Editing a minibinder against a Hyphomicrobiales YPEB domain protein

The target is the peptidase propeptide and YPEB domain protein from Hyphomicrobiales, possibly just one domain of it.

Target sequence: MATPENNNPSAPVKGENSFTEDQAKERFEKAGYSDVTELKLTADGIWEASAMKGTEKLSVQLDYQGSVTKKAM

Starting minibinder: SMSLEELIKKMKKNRKEFKKLHKEAKKAVKKDKEKYKQIKQQKDALVNQDADLLEAALKLAKDEKERKKAQKTAKQANKEQHKFLKFIQKNR

Predicted complex (target, then binder):
């Protein structure tokens, strides 16, 4: 996966999140994750979920800007 | 294939439309159930479109100045989007 050189680190941006739960699930799926479950919105405004990529189970995050990232490992 | 300036301009235009939808929702919420529902659907579409526009803008940004301009535009839009979400939750 390639990201533009001028993008900063992929830490999620805190802030009030305007995505609905359905929209958050759809965005995780568009980013290539399956079996998206346990969606919850944190106090920092980050959608978090458990998801699969291939056979690997991951924790994933969606910030209010629409950026999907893996939670730290 | 929009340029960075066109993407930012579209996000700013969407923010104006979002404010208009919020005003219309306030008028419709107790008077016109079908119009209120349509306005909420239009709001959801704009939230999704703005996220896609920001993603495209960040991919095109060549330096930190351009990236910060796009992110500032998105932050301003998010403030309006969240106000509307709060209004909807209050008037369930």
């Amino acid at each position: 996966m390639a990201t533009p050189e001028n993008n900063n680190p992929s830490a999620p941006v805190k802030g009030e999140n305007s995505f609905t739960e359905d929209q958050a699930k759809e965005r995780f799926e568009k980013a290539g994750y399956s079996d998206v479950t346990e969606l919850k919105l944190t106090a920092d405004g980050i959608w978090e979920a458990s998801a699969m990529k291939g056979t690997e189970k991951l924790s994933v995050q969606l910030d209010y800007q629409g950026s999907v990232t893996k939670k730290a490992m | 294939s929009m340029s960075l300036e066109e993407l930012i301009k579209k996000m700013k235009k969407n923010r104006k439309e979002f404010k208009k939808l919020h005003k219309e929702a306030k008028k419709a919420v107790k008077k016109d159930k079908e119009k209120y529902k349509q306005i909420k659907q239009q709001k959801d579409a704009l939230v999704n479109q703005d996220a896609d526009l920001l993603e495209a803008a960040l991919k095109l940004a060549k330096d930190e100045k351009e990236r910060k301009k796009a992110q500032k535009t998105a932050k301003q839009a998010n403030k309006e989007q969240h106000k509307f979400l709060k209004f909807i939750q209050k008037n369930r």

Every structure and outcome here comes from computation, and none reflects a measured affinity.

Round 1 tries K30G/E55Q. Neither the binder's Lys30, in a loop, nor its Glu55, on helix 2, has a steady contact with the target. The pair is predicted to stabilize the complex and becomes the baseline. Gln55 hydrogen bonds to the backbone of target Gln65, while Gly30 makes no lasting contact and the binder's His82 loses a hydrogen bond to target Glu16. An amide can donate to a backbone carbonyl where a carboxylate cannot, so Gln55 is the likelier contributor, though the edits are not tested separately.

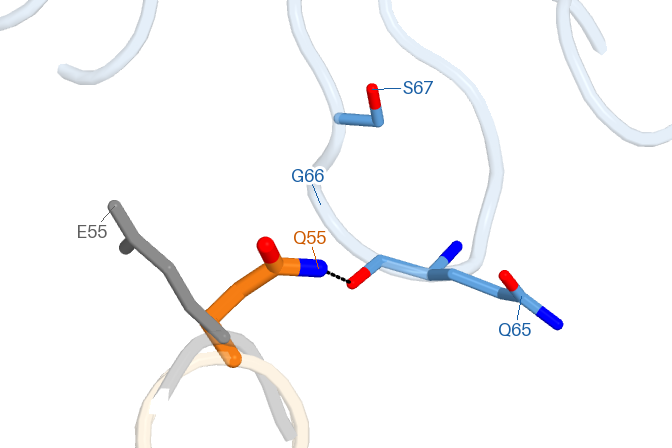
E55Q near target Gln65, Gly66 and Ser67, with the old side chain in gray, the new one in orange and target residues in blue. Dashes in these pictures mark polar contacts in a single prediction; only those that persist from model to model count as bonds in the text.

Round 2 makes D52Y/L54I on helix 2, where Asp52 forms a salt bridge with target Arg27 and Leu54 rests against target Gln65. The predicted effect is strongly negative, and the baseline stays. No reliable binding arrangement emerges. Tyrosine gives up the charge pairing and isoleucine branches closer to the backbone, so either could be responsible.

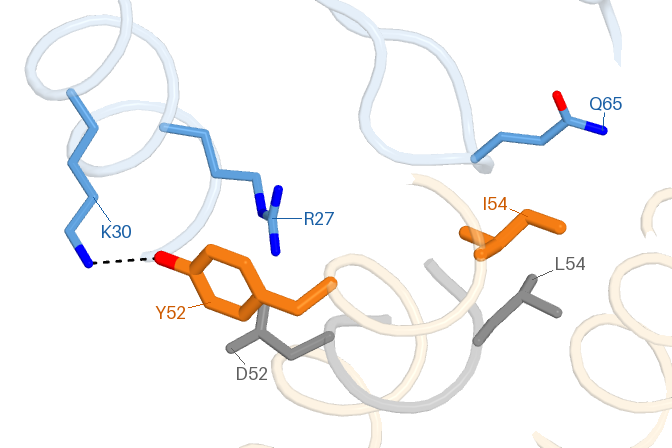
D52Y/L54I with target Arg27, Lys30 and Gln65.

Round 3 moves to helix 3 with N78Y/Q81Y. The binder's Asn78 lies against target Tyr64, and its Gln81 only grazes target Ser18. This variant ranks far lower and is dropped. Its placement on the target is uncertain, perhaps because two large rings do not fit where the amides sit.

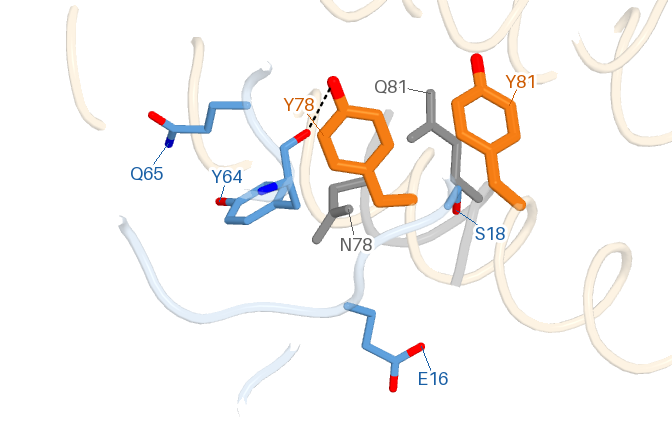
N78Y/Q81Y with target Glu16, Ser18, Tyr64 and Gln65.

In round 4, V47S/L54Q replaces the binder's Val47, which sits against target Ser18 and Phe19, and its Leu54, the neighbor of target Gln65. The edits are predicted to destabilize the complex severely and are not kept. The model cannot dock this variant convincingly. Both edits trade hydrophobic side chains for polar ones, which plausibly weakens the packing along helix 2.

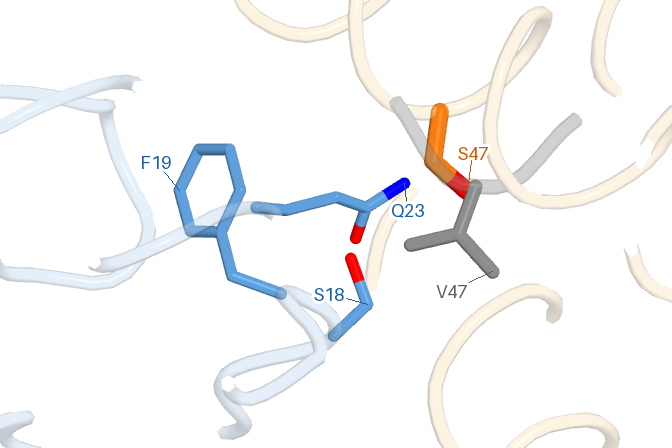
V47S with target Ser18, Phe19 and Gln23.

Round 5 tests N48D alone. The binder's Asn48 touches target Gln23 and hydrogen bonds to target Arg27 through both side chain and backbone. The variant is predicted to bind more tightly and takes over as the baseline. Asp48 keeps the backbone bond and forms a salt bridge with Arg27, and the binder's His82 regains its bond to target Glu16. The likely reason is that a side chain of nearly the same shape now complements the arginine's charge.

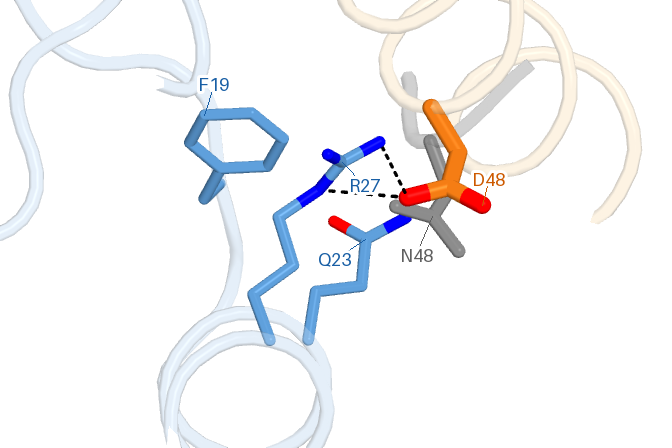
N48D with target Phe19, Gln23 and Arg27.

Round 6 shortens a binder side chain with Q55N. Gln55 bonds to the backbone of target Gln65 and leans on target Gly66. The variant ranks much lower, so glutamine stays. Asn55 only brushes those two residues, and the hydrogen bond is gone. With one methylene fewer, the amide apparently cannot reach.

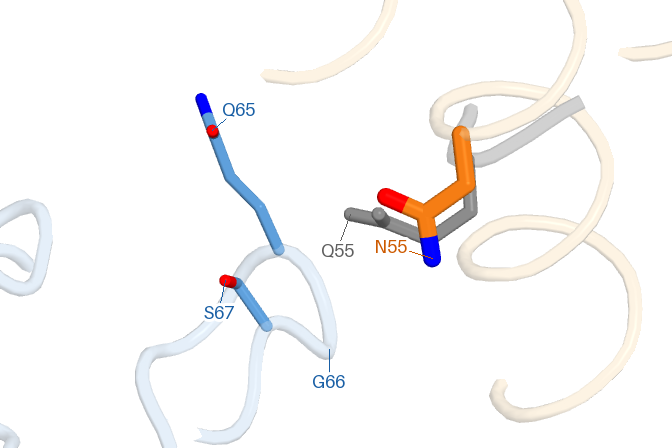
Q55N with target Gln65, Gly66 and Ser67.

Round 7 brings Q71E/K75E to helix 3, where Gln71 has slight contact with target Gln65 and Lys75 with target Tyr64. The predicted effect is positive, and both edits join the baseline. The glutamates touch the same residues just as lightly, so contacts do not explain the gain. Added negative charge may suit this lysine-rich binder.

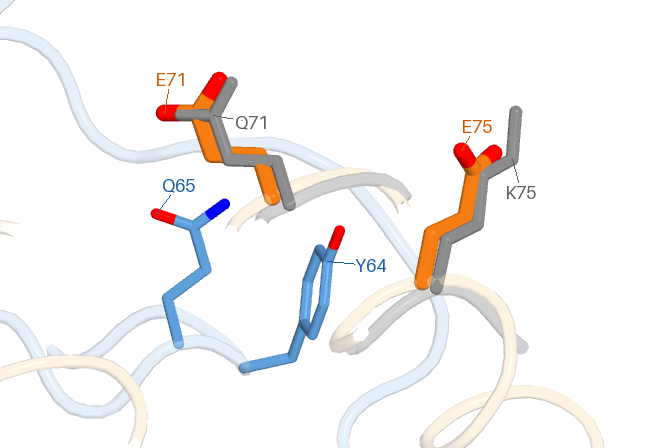
Q71E/K75E with target Tyr64 and Gln65.

Round 8 tries E75L/H82K. The binder's Glu75 skims target Tyr64, while its His82 lies against target Glu16 and hydrogen bonds to it. The pair is predicted to be deleterious and is set aside. Leu75 stays marginal, and Lys82 touches Glu16 with neither a hydrogen bond nor a salt bridge. The binder's Asp48 also loses its packing and hydrogen bond with target Gln23, though it moves away from the like charge of target Glu26. The lost bonds may account for the decline.

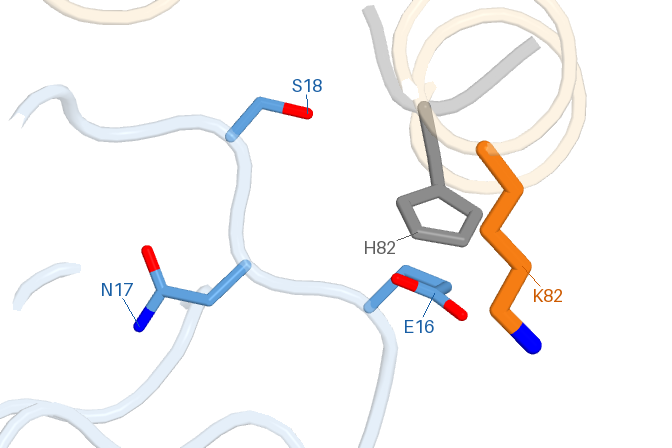
H82K with target Glu16, Asn17 and Ser18.

Round 9 is N78L/H82L. Here the binder's Asn78 bonds to the backbone of target Glu16 and touches target Tyr64, and His82 again bonds to Glu16. Predicted binding is weaker, leaving the baseline in place. Leu78 still meets Tyr64, and Leu82 lies against Glu16 and target Ser18. That serine gains a hydrogen bond from binder Gln81 and packing from binder Leu85, but loses binder Val47. These shifts seem not to repay the two polar links to Glu16, which leucines cannot make.

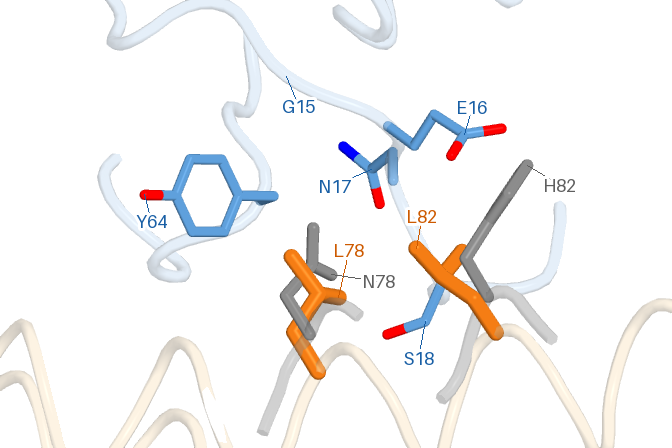
N78L/H82L with target Gly15, Glu16, Asn17, Ser18 and Tyr64.

Round 10 reverses a charge on helix 1 with E5K. The binder's Glu5 has no persistent target contact. The edit is predicted to be neutral and is not adopted. Lys5 has none either, which fits a position away from the interface.

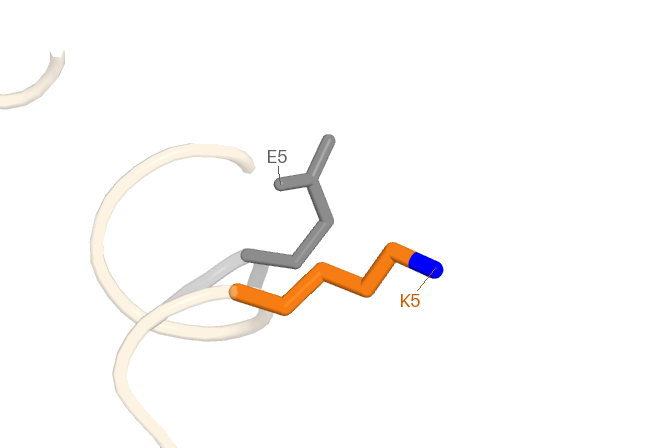
E5K, with no target residue near enough to draw.

Round 11 makes A74P/L85V on helix 3. Ala74 has no steady partner, and Leu85 lightly touches target Asn17 and Ser18. The predicted effect is sharply negative, and the pair is discarded. No dependable model of the complex results. Proline lacks the backbone NH that a helix needs and may distort helix 3, although the shorter valine could also matter.

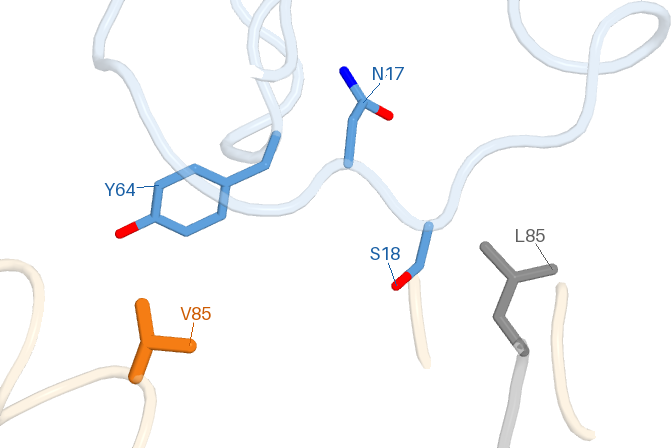
L85V, overlaid on the baseline's pose, with target Asn17, Ser18 and Tyr64.

Round 12 tests H82N, replacing the binder histidine that touches and hydrogen bonds to target Glu16. The variant ranks about level with the baseline, which is retained. Asn82 still lies against Glu16 but bonds to target Ser18, and binder Asp48 is no longer close to target Glu26. One polar link seems able to stand in for another.

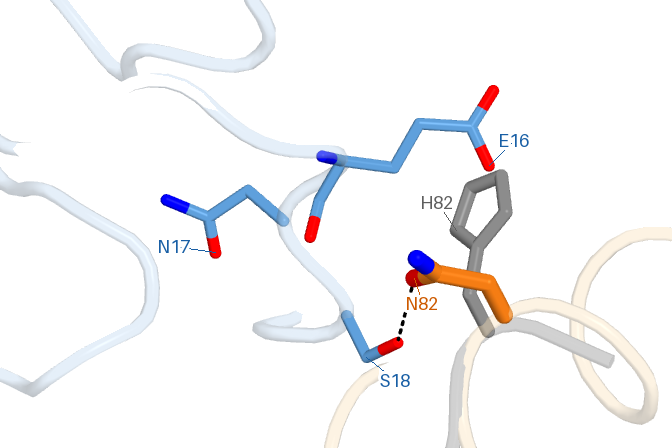
H82N with target Glu16, Asn17 and Ser18.

Round 13 tries H82L by itself, at the same contact with target Glu16. It is predicted to bind much more weakly, so His82 remains. Leu82 rests on target Glu16 and Ser18 without bonding to either. Together with the asparagine result, this suggests that the position needs a hydrogen bond more than bulk. The contacts do not explain why the drop is larger than with N78L/H82L.

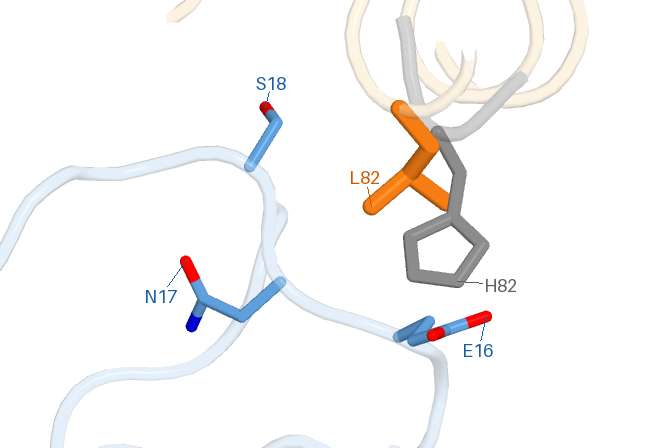
H82L with target Glu16, Asn17 and Ser18.

Round 14 combines D50T on helix 2 with A74H on helix 3. Neither Asp50 nor Ala74 engages the target steadily. The pair is predicted to be beneficial and forms the new baseline. His74 settles against target Tyr64 and Gln65, binder Asn78 gains a hydrogen bond to target Ser18, and Thr50 stays out of contact. The ring probably fills space that alanine leaves open, but a contribution from D50T cannot be excluded.

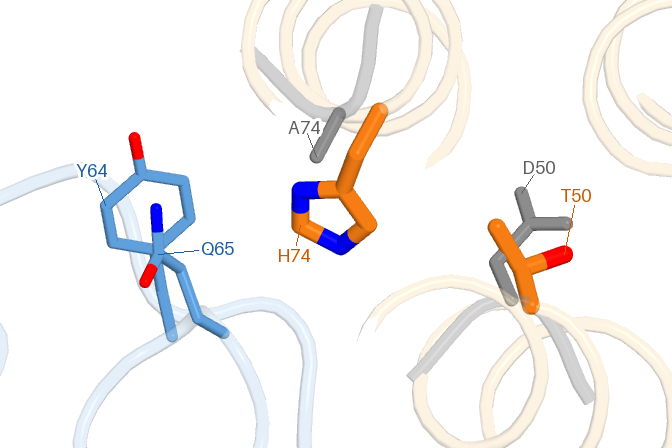
D50T/A74H with target Tyr64 and Gln65.

Round 15 tries A51K/H82K. The binder's Ala51 sits against target Phe19, and its His82 touches target Glu16 and has a backbone hydrogen bond with target Ser18. The variant ranks far below the baseline and is not carried forward. Its binding mode is unresolved. A long, charged lysine may not fit against Phe19, but H82K also appears in the lower-ranked pair of round 8 and may share the blame.

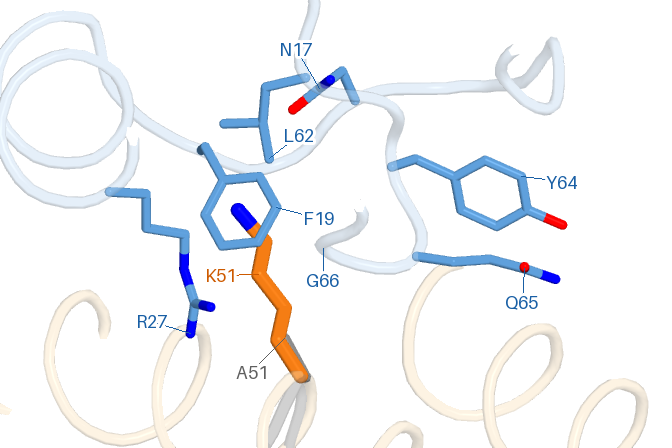
A51K, overlaid on the baseline's pose, with target Asn17, Phe19, Arg27, Leu62, Tyr64, Gln65 and Gly66.

Round 16 makes Q38K/D44N on helix 2. Gln38 has no regular target contact, while Asp44 touches target Gln23 and shares a backbone hydrogen bond with it. The predicted effect is negligible, and the baseline is unchanged. Lys38 finds no partner and Asn44 keeps both interactions, which evidently do not need the negative charge.

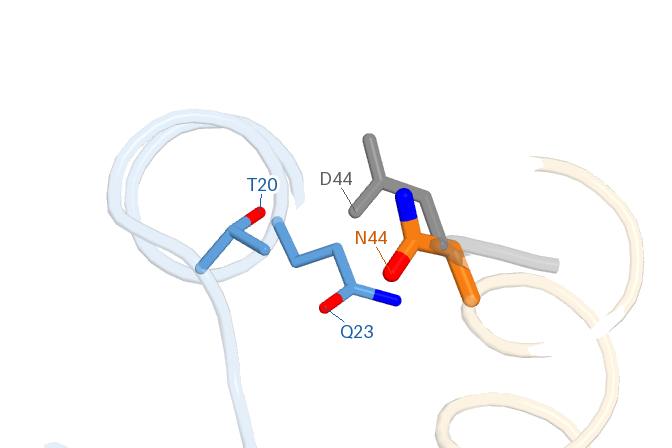
D44N with target Thr20 and Gln23.

The best design is the baseline from round 14, carrying K30G/N48D/D50T/E55Q/Q71E/A74H/K75E. It ranks far higher than the start, and its interface is predicted with confidence.

Final minibinder: SMSLEELIKKMKKNRKEFKKLHKEAKKAVGKDKEKYKQIKQQKDALVDQTADLLQAALKLAKDEKERKKAEKTHEQANKEQHKFLKFIQKNR

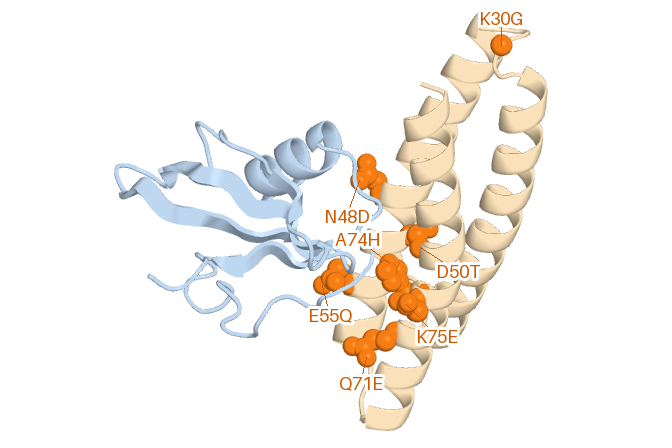
The final complex, with the target in pale blue, the binder in pale orange and side chains that differ from the start as orange spheres.

The predictions favor a binder that meets this target with helices 2 and 3. On helix 2, they favor acidic side chains at 48 and 52 to pair with target Arg27, even with Asp48 near target Glu26. Position 55 needs glutamine's reach to the backbone of target Gln65. The preferred design keeps compact, hydrophobic Val47 and Ala51 against target Phe19, and Leu54 against target Gln65, though these are only tested in paired edits. Position 44 accepts aspartate or asparagine beside target Gln23.

On helix 3, the favored design places His74 against target Tyr64 and Gln65, with glutamates at 71 and 75, the latter now hydrogen bonding to Tyr64. Asn78 and a hydrogen bonding residue at 82, histidine or asparagine, hold the target loop at Glu16 and Ser18, with binder Leu85 packed alongside.

The predictions argue most directly against shortening binder Gln55 or putting leucine at 82. Paired edits also warn against losing the acid at 52, polar replacements at 47 and 54, lysine at 51 or 82, large rings at 78 and 81, and proline within helix 3.